The target is Intracellular protease 1 (Intracellular protease I).

Target sequence: MAGKIAILLDDGFEDLEFFYPYFRVQEDNFEPVVLGVEPKLAKGKNGLYFQITETLAKHKPEEFVGLYIPGGHAPDRLRRFDEVKEFVSAFYKLGRPIGTICHGPQVLISAKVVEGVTMTSVSAIKDDLENAGAIWVNQPVVVDKNIVSSRVPDDLPFNLPALLALLPK

Starting binder: MSFDDIDDIFSEFSDSEFRRPSRRFRRILRRALEAAINGDPDSGLFFNPDDEEKQKKQKKVVKKLLELMQRELELQQ

Here is the predicted structure of the unmutated complex.
């Protein structure tokens, strides 16, 4: 077992952006632990569901070797909760890898961990990232500090290898 | 989604012979799909069982997951 990777989730997640990393990290012997604000059967945008059984309140950031924040509408739901912002901010301070994609950076903005970071996202939140102090670039994957970011599902083949390369072996 | 649907989807990628998807990724994904069909709550993954339009969307997602994994393997070359 190479360690646990926390994946944040709520309703409206982008199915590919969640399930691809969920299965891909297992291929490299990491255990994905899906964390929500509350237990629920989360509904993806494209017809798949995932049963969230673990909550942020029951876990400490130090338990995880990595953090992944998928896109879709879920980031906009998650970013509103103080416990989400606090978990992500505390995880960031550990200096451990964070992977994200599409709208996932919305959570990083709310946790106030993007200032001075070069990163990407779906184009719709470019201005949000720049106004929060990030340096936005249009690339399939951007690696800066401990943050690995990508734009859209077709970028996942660049996103996951870059994240996995930063994780302990 | 049915076991026949899983067989159909996964066979499509076996016929792309120049580069195979990761066997481990395929196995993990396939086992999760089969567990979901059997109603295994430990799989985490669930289908919307009775909506034909949603079944088509589910199949598209599964096909795209395999395509993305195949693309990743190709980039590693």
């Amino acid at each position: 077992m190479a360690g646990k990777i926390a994946i944040l989730l709520d309703d409206g997640f982008e199915d590919l952006e969640f399930f691809y990393p969920y299965f891909r990290v297992q291929e490299d012997n990491f255990e994905p632990v899906v964390l929500g604000v509350e237990p629920k059967l989360a509904k993806g945008k494209n017809g798949l569901y995932f049963q969230i059984t673990e909550t942020l309140a029951k876990h400490k950031p130090e338990e995880f070797v990595g953090l992944y924040i998928p896109g879709g509408h879920a980031p906009d739901r998650l970013r509103r909760f103080d416990e989400v912002k606090e978990f992500v901010s505390a995880f960031y301070k550990l200096g451990r890898p964070i992977g994200t994609i599409c709208h996932g950076p919305q959570v990083l903005i709310s946790a106030k961990v993007v200032e001075g970071v070069t990163m990407t996202s779906v184009s719709a939140i470019k201005d949000d990232l720049e106004n929060a102090g990030a340096i936005w670039v249009n690339q399939p994957v951007v690696v800066d500090k401990n943050i690995v970011s990508s734009r859209v599902p077709d970028d996942l083949p660049f996103n996951l290898p870059a994240l996995l390369a930063l994780l302990p072996k | 989604m049915s076991f026949d649907d899983i067989d159909d989807i996964f066979s499509e990628f076996s016929d792309s012979e120049f580069r195979r998807p990761s066997r481990r990724f395929r196995r993990i994904l396939r086992r999760a799909l089969e567990a979901a069909i059997n109603g295994d709550p430990d799989s985490g993954l669930f289908f919307n069982p009775d909506d034909e339009e949603k079944q088509k969307k589910q199949k598209k997602v599964v096909k795209k997951l395999l395509e993305l994994m195949q693309r990743e393997l190709e980039l590693q070359q």

Every structure and binding effect described here is computed, and none is measured.

## Mutant 1: positions 46 and 57

Taken together, p.Phe46Val in the binder's loop and p.Lys57Ala in its third helix are predicted to favor binding. Valine, well suited to extended backbones, keeps the backbone hydrogen bond to target Tyr49 and the packing on Leu41, while trading Gln51 for Tyr49 as a packing partner. Alanine largely gives up lysine's contact with target Asn46. Either replacement could be responsible, and both enter the current lead.

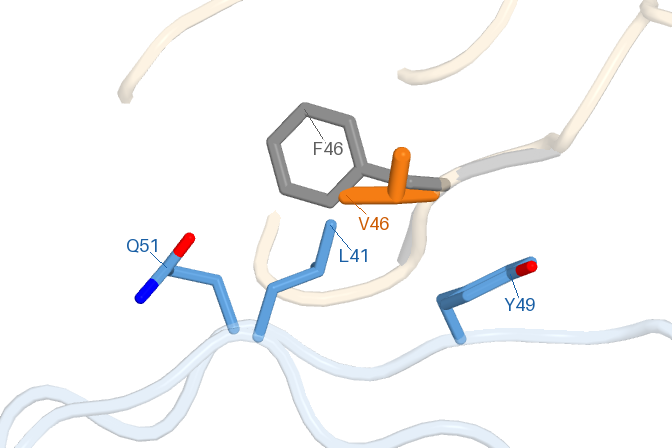
Binder p.Phe46Val beside target Leu41, Tyr49 and Gln51, with the old side chain gray, the new one orange and target residues blue. Throughout, dashed lines are the polar contacts of just the one model drawn; the text goes by what most predictions agree on, which may be fewer bonds.

## Mutant 2: positions 29 and 45

Upon p.Leu29Met in the second helix and p.Leu45Ile in the loop, the complex is predicted to form about as readily. Methionine still packs on target Phe23, while isoleucine keeps Phe19 but loses Phe23. These similarly sized hydrophobic residues seem tolerated, but neither is kept.

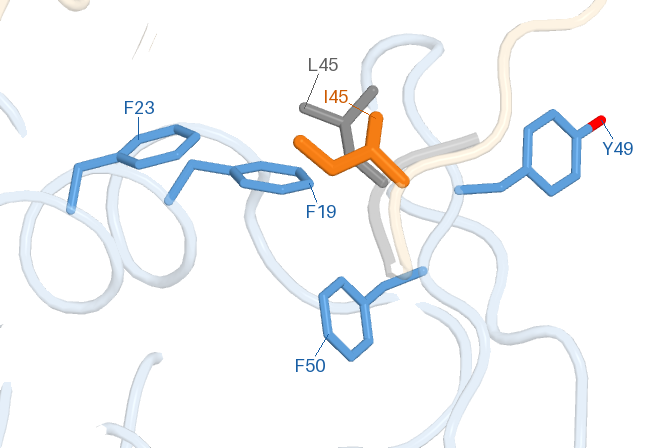
Binder p.Leu45Ile with target Phe19, Phe23, Tyr49 and Phe50.

## Mutant 3: position 54

In the presence of p.Lys54Phe in the third helix, predicted binding appears essentially unaffected. A positive charge near target Lys43 gives way to a ring packing on Tyr49. Binder Lys64 loses its salt bridge to target Asp154, possibly offsetting any benefit. The current lead stands.

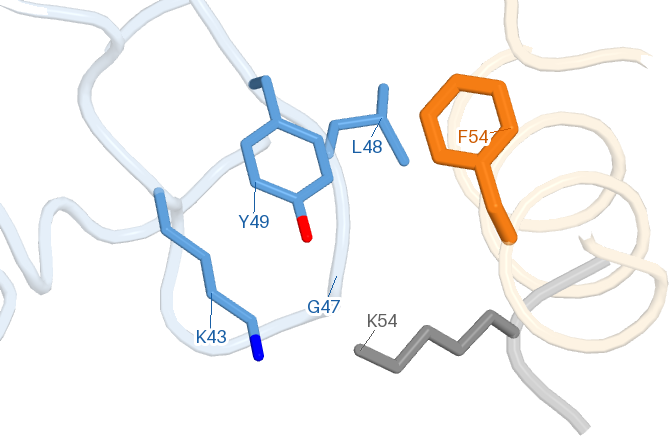
Binder p.Lys54Phe with target Lys43, Gly47, Leu48 and Tyr49.

## Mutant 4: positions 28 and 58

The binder is changed by p.Ile28Phe in the second helix and p.Gln58Tyr in the third. What follows for predicted binding is severe impairment. Phenylalanine adds target Glu27 to its contacts with Phe23 and Gln26, but tyrosine loses glutamine's hydrogen bond to the target Gly47 backbone. Binder Phe47 and Asn48 also lose packing, suggesting that the added bulk displaces the loop.

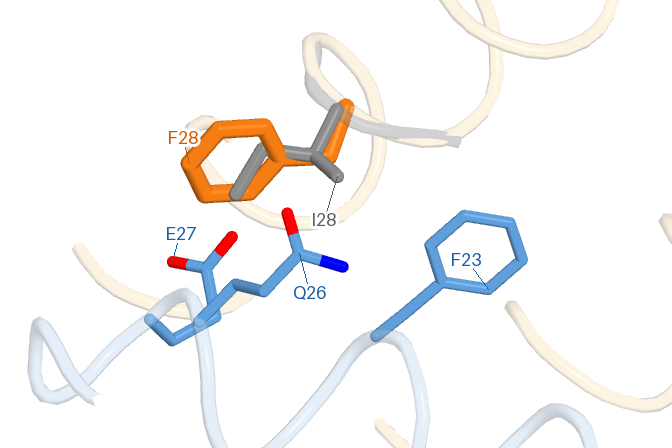
Binder p.Ile28Phe with target Phe23, Gln26 and Glu27.

## Mutant 5: positions 45 and 61

As a pair, p.Leu45Phe in the loop and p.Val61Ile in the third helix are predicted to disfavor binding. Both keep their target partners: Phe19 and Phe23 for the first, Asp15, Asn46 and Leu48 for the second. However, binder Val46 loses its backbone hydrogen bond to target Tyr49, perhaps because larger neighbors push the loop away.

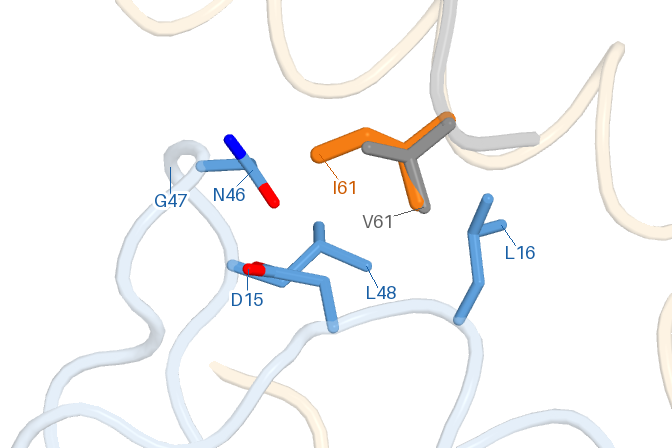
Binder p.Val61Ile with target Asp15, Leu16, Asn46, Gly47 and Leu48.

## Mutant 6: positions 65 and 72

Upon p.Leu65Trp and p.Glu72Lys, both in the third helix, the complex is predicted to form far less readily, and no reliable binding arrangement emerges. In the current lead, leucine packs on target Leu16, Phe19 and Tyr20, while glutamate hydrogen-bonds to Tyr20 and forms a salt bridge with Arg24. Crowding by tryptophan, repulsion of lysine, or both could explain the result.

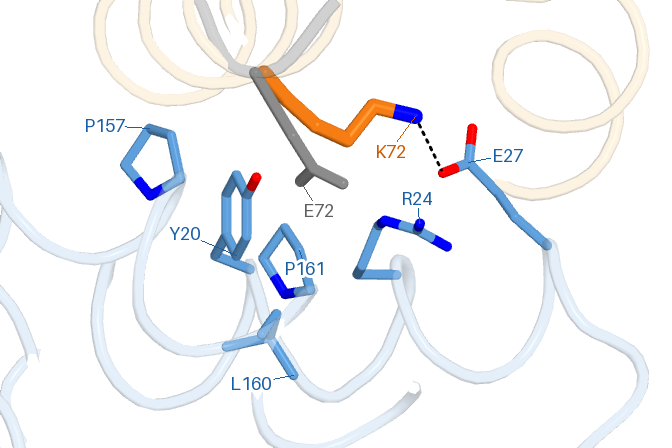
Binder p.Glu72Lys with target Tyr20, Arg24, Glu27, Pro157, Leu160 and Pro161.

## Mutant 7: position 25

In the presence of p.Phe25Leu in the second helix, predicted binding appears diminished. Phenylalanine packs on target Tyr20, Phe23 and Arg24, whereas leucine reaches only Phe23 and Glu27. The binder's loop sheds contacts too. A broad aromatic ring probably fills this site better.

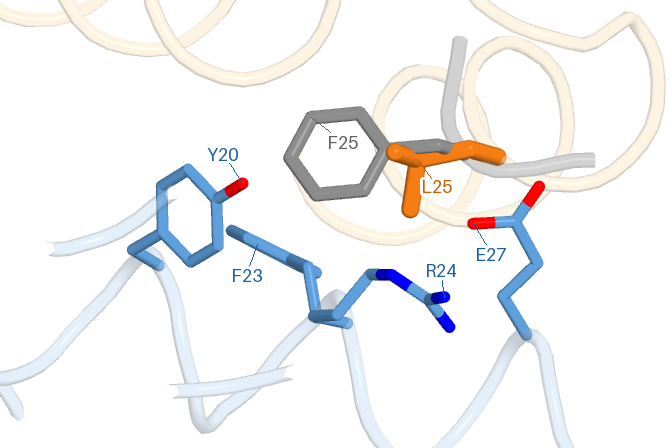
Binder p.Phe25Leu with target Tyr20, Phe23, Arg24 and Glu27.

## Mutant 8: position 45

The loop is changed by p.Leu45Asn. What follows for predicted binding is impairment. Leucine rests on target Phe19 and Phe23, but polar asparagine makes no lasting contact. The pose shifts: binder Leu33 and Ala36 reach those rings, while binder Arg24 loses its hydrogen bonds. This aromatic patch seems to need a hydrophobic partner.

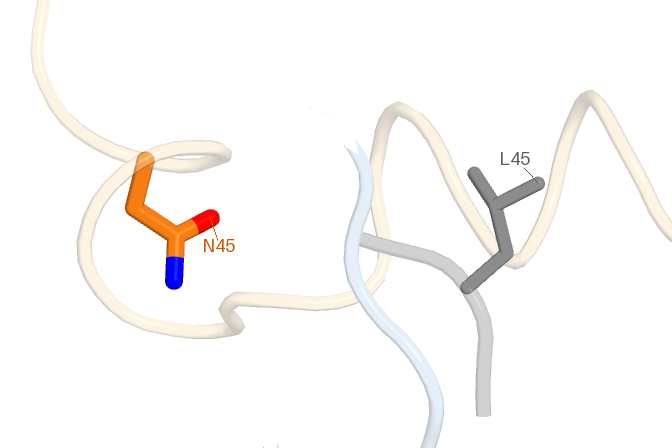
Binder p.Leu45Asn, with the old binder laid onto the new pose and no target residue near enough to draw.

## Mutant 9: position 68

Taken on its own, p.Leu68Glu in the third helix is predicted to disfavor binding strongly, leaving the binder without a dependable placement. Leucine sits against target Leu16, Tyr20 and Pro157. Burying a charge in these largely nonpolar surroundings is probably costly.

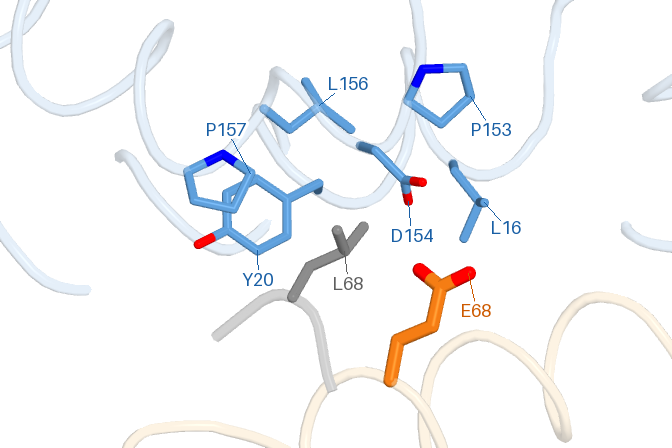
Binder p.Leu68Glu, laid onto the earlier pose, with target Leu16, Tyr20, Pro153, Asp154, Leu156 and Pro157.

## Mutant 10: positions 25 and 28

Upon p.Phe25Glu and p.Ile28Tyr in the second helix, the complex is predicted to form much less readily. Glutamate holds none of phenylalanine's contacts, and tyrosine leaves target Phe23 and Gln26 for Glu27. Binder Arg24 and Gly44 also lose hydrogen bonds. Removing two hydrophobic partners from target Phe23 plausibly unseats the helix.

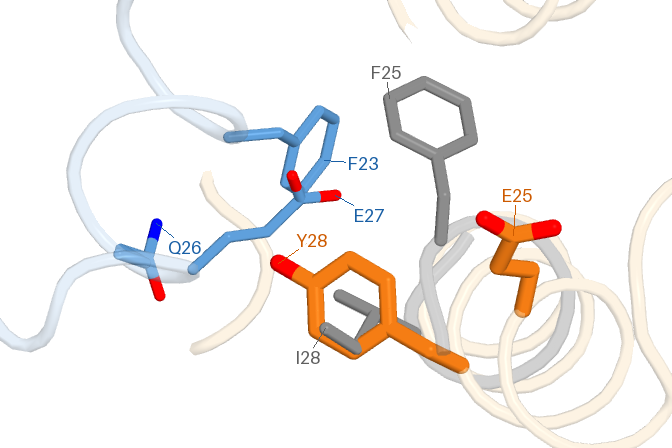
Binder p.Ile28Tyr and p.Phe25Glu with target Phe23, Gln26 and Glu27, the old binder laid onto the new pose.

## Mutant 11: positions 44 and 68

In the presence of p.Gly44Phe in the loop and p.Leu68Trp in the third helix, predicted binding appears greatly diminished, and the model cannot place the binder convincingly. Glycine's backbone hydrogen bond to target Gln51 may depend on its flexibility, and tryptophan may overfill leucine's site by target Tyr20 and Pro157. Their effects cannot be separated.

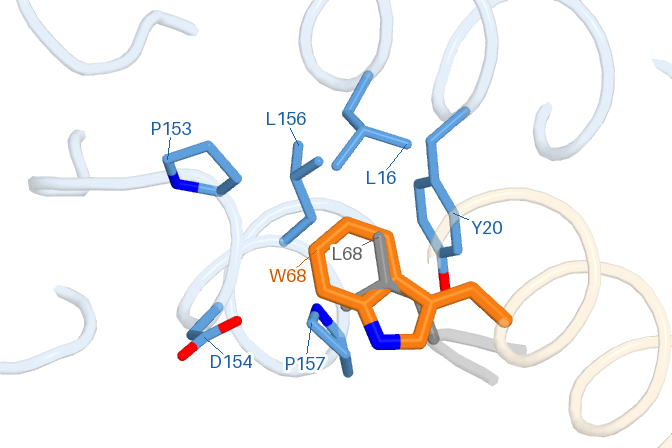
Binder p.Leu68Trp with target Leu16, Tyr20, Pro153, Asp154, Leu156 and Pro157.

## Mutant 12: position 69

The third helix is changed by p.Met69Lys. What follows for predicted binding is enhancement. Methionine packs on target Arg24, whereas lysine forms a salt bridge with Glu27. That pairing apparently outweighs both the like charge of target Arg24 and the loss of binder Lys64's bridge to target Asp154. The replacement joins the current lead.

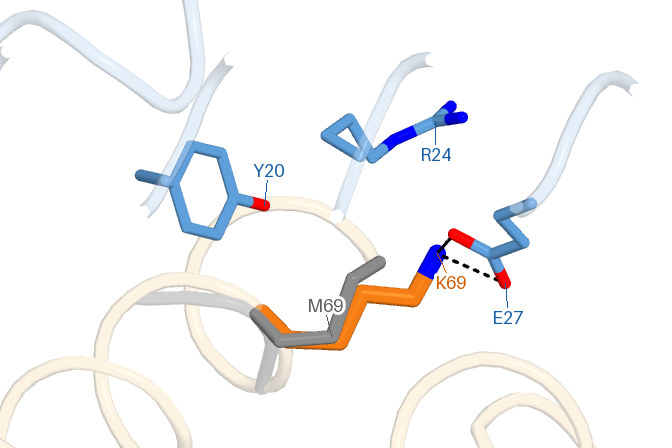
Binder p.Met69Lys with target Tyr20, Arg24 and Glu27.

## Mutant 13: position 25

Taken on its own in this new background, p.Phe25Leu is predicted to disfavor binding. Leucine keeps target Phe23, Arg24 and Glu27 and adds a hydrogen bond involving backbone with Glu27, but misses Tyr20. Both leucine mutants so far lose Tyr20, suggesting that this contact matters.

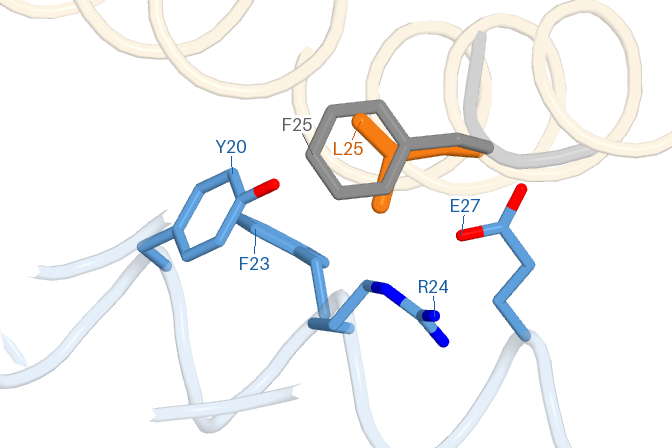
Binder p.Phe25Leu with target Tyr20, Phe23, Arg24 and Glu27.

## Mutant 14: positions 25 and 64

Upon p.Phe25Leu together with p.Lys64Leu in the third helix, the complex is predicted to form far less readily. Binder Leu25 retains only target Phe23, while binder Leu64 packs on target Leu16 as lysine does. The drop exceeds that of p.Phe25Leu alone, implicating p.Lys64Leu in this combination, though its own contacts do not show why.

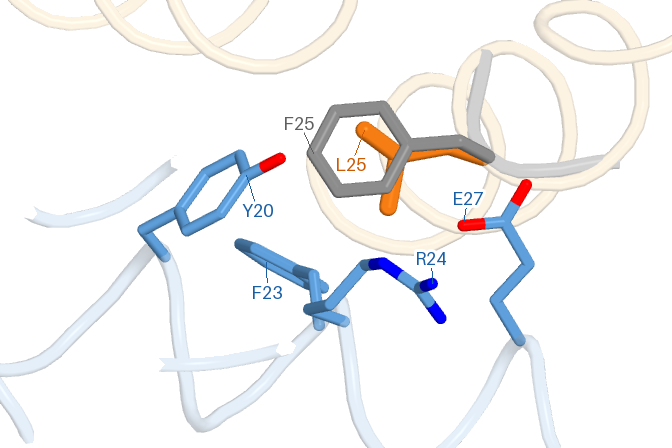
Binder p.Phe25Leu with target Tyr20, Phe23, Arg24 and Glu27.

## Mutant 15: positions 19 and 24

In the presence of p.Arg19Val and p.Arg24Lys in the second helix, predicted binding appears enhanced. Position 19 makes no persistent target contact either way. Lysine preserves arginine's packing on target Glu27 and its hydrogen bonds to Asn29 and the Glu27 backbone. The contacts leave the gain unexplained, and both replacements enter the current lead.

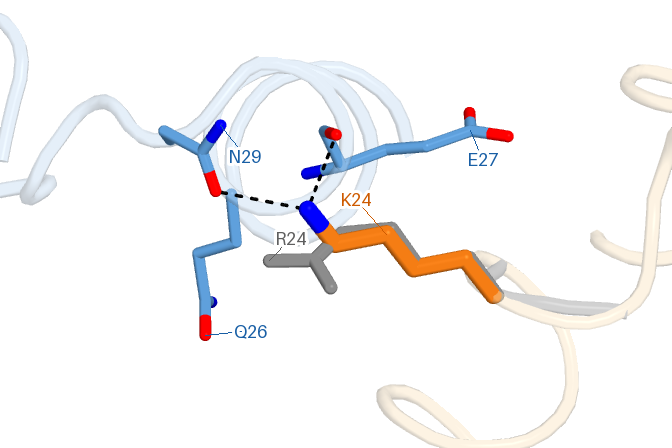
Binder p.Arg24Lys with target Gln26, Glu27 and Asn29.

## Mutant 16: positions 22 and 28

The second helix is changed by p.Ser22Ala and p.Ile28Leu. What follows for predicted binding is little net effect. Position 22 has no stable contact before or after. Leucine keeps target Gln26 but loses Phe23 and Glu27, perhaps balanced by a new hydrogen bond from binder Lys24 to the target Gln26 backbone. Neither replacement is kept.

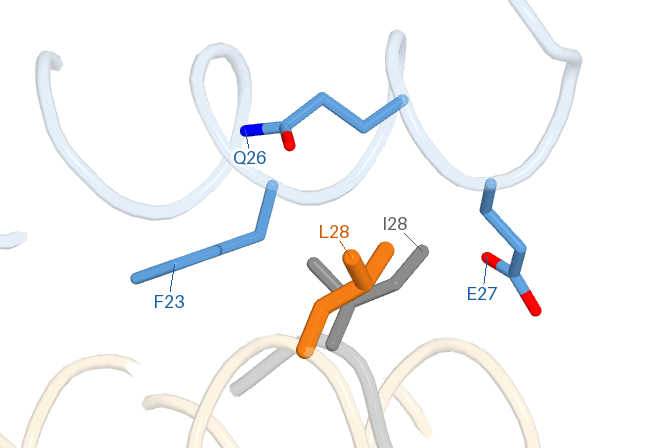
Binder p.Ile28Leu with target Phe23, Gln26 and Glu27.

## Mutant 17: positions 25 and 57

Taken together, p.Phe25Val in the second helix and p.Ala57Thr in the third are predicted to disfavor binding strongly. Valine only grazes target Glu27, abandoning Tyr20, Phe23 and Arg24, and binder Gly44 loses its hydrogen bond to target Gln51. Threonine, like alanine, just brushes target Asn46. The missing ring is the likelier cause, though this pair cannot prove it.

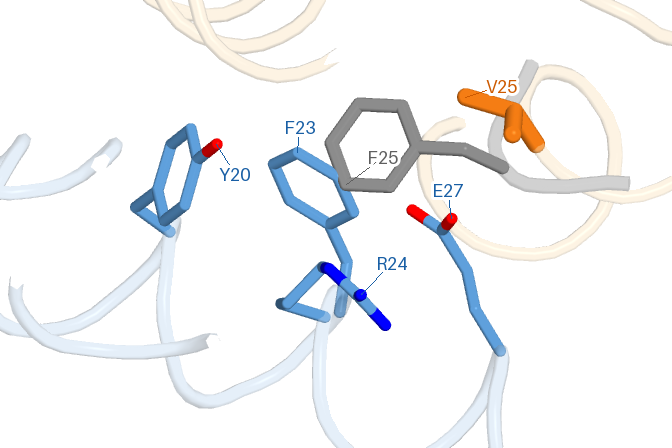
Binder p.Phe25Val with target Tyr20, Phe23, Arg24 and Glu27.

## What the target wants

Mutant 15 is the best design overall, carrying p.Arg19Val, p.Arg24Lys, p.Phe46Val, p.Lys57Ala and p.Met69Lys. It is predicted to bind far better than the starting binder, with a confidently modelled interface.

Final binder: MSFDDIDDIFSEFSDSEFVRPSRKFRRILRRALEAAINGDPDSGLVFNPDDEEKQKAQKKVVKKLLELKQRELELQQ

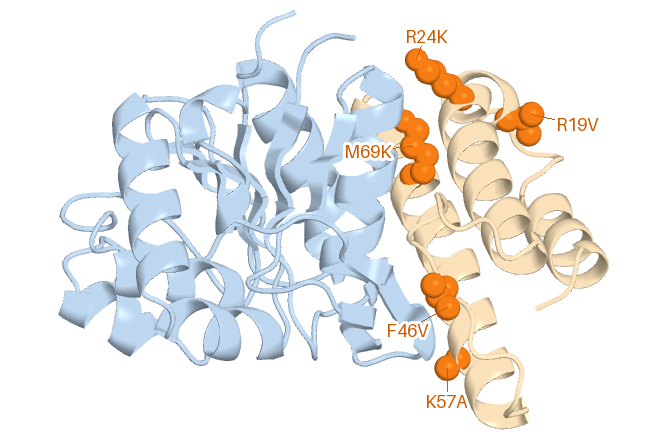
The final complex, with the target pale blue, the binder pale orange and side chains that differ from the start as orange spheres.

The predictions favor hydrophobic cover over target Leu16, Phe19, Tyr20, Phe23 and Pro157. On the binder, that means phenylalanine at 25 and medium-sized aliphatic residues at 28, 45, 61, 65 and 68. Along the target's strand, they favor a loop whose Gly44 and Val46 make backbone hydrogen bonds to target Gln51 and Tyr49, with binder Gln58 bonding to the target Gly47 backbone.

Around this core, the favored design matches charges: binder Lys24 and Lys69 meet target Glu27, and binder Glu72 meets target Arg24 and Tyr20.

The predictions argue against shrinking binder Phe25, making position 45 polar or putting a negative charge at 68. Bulky aromatics at 28, 44, 45, 58, 65 and 68, and charge reversal at 72, also fare poorly, though each is tested only alongside another replacement.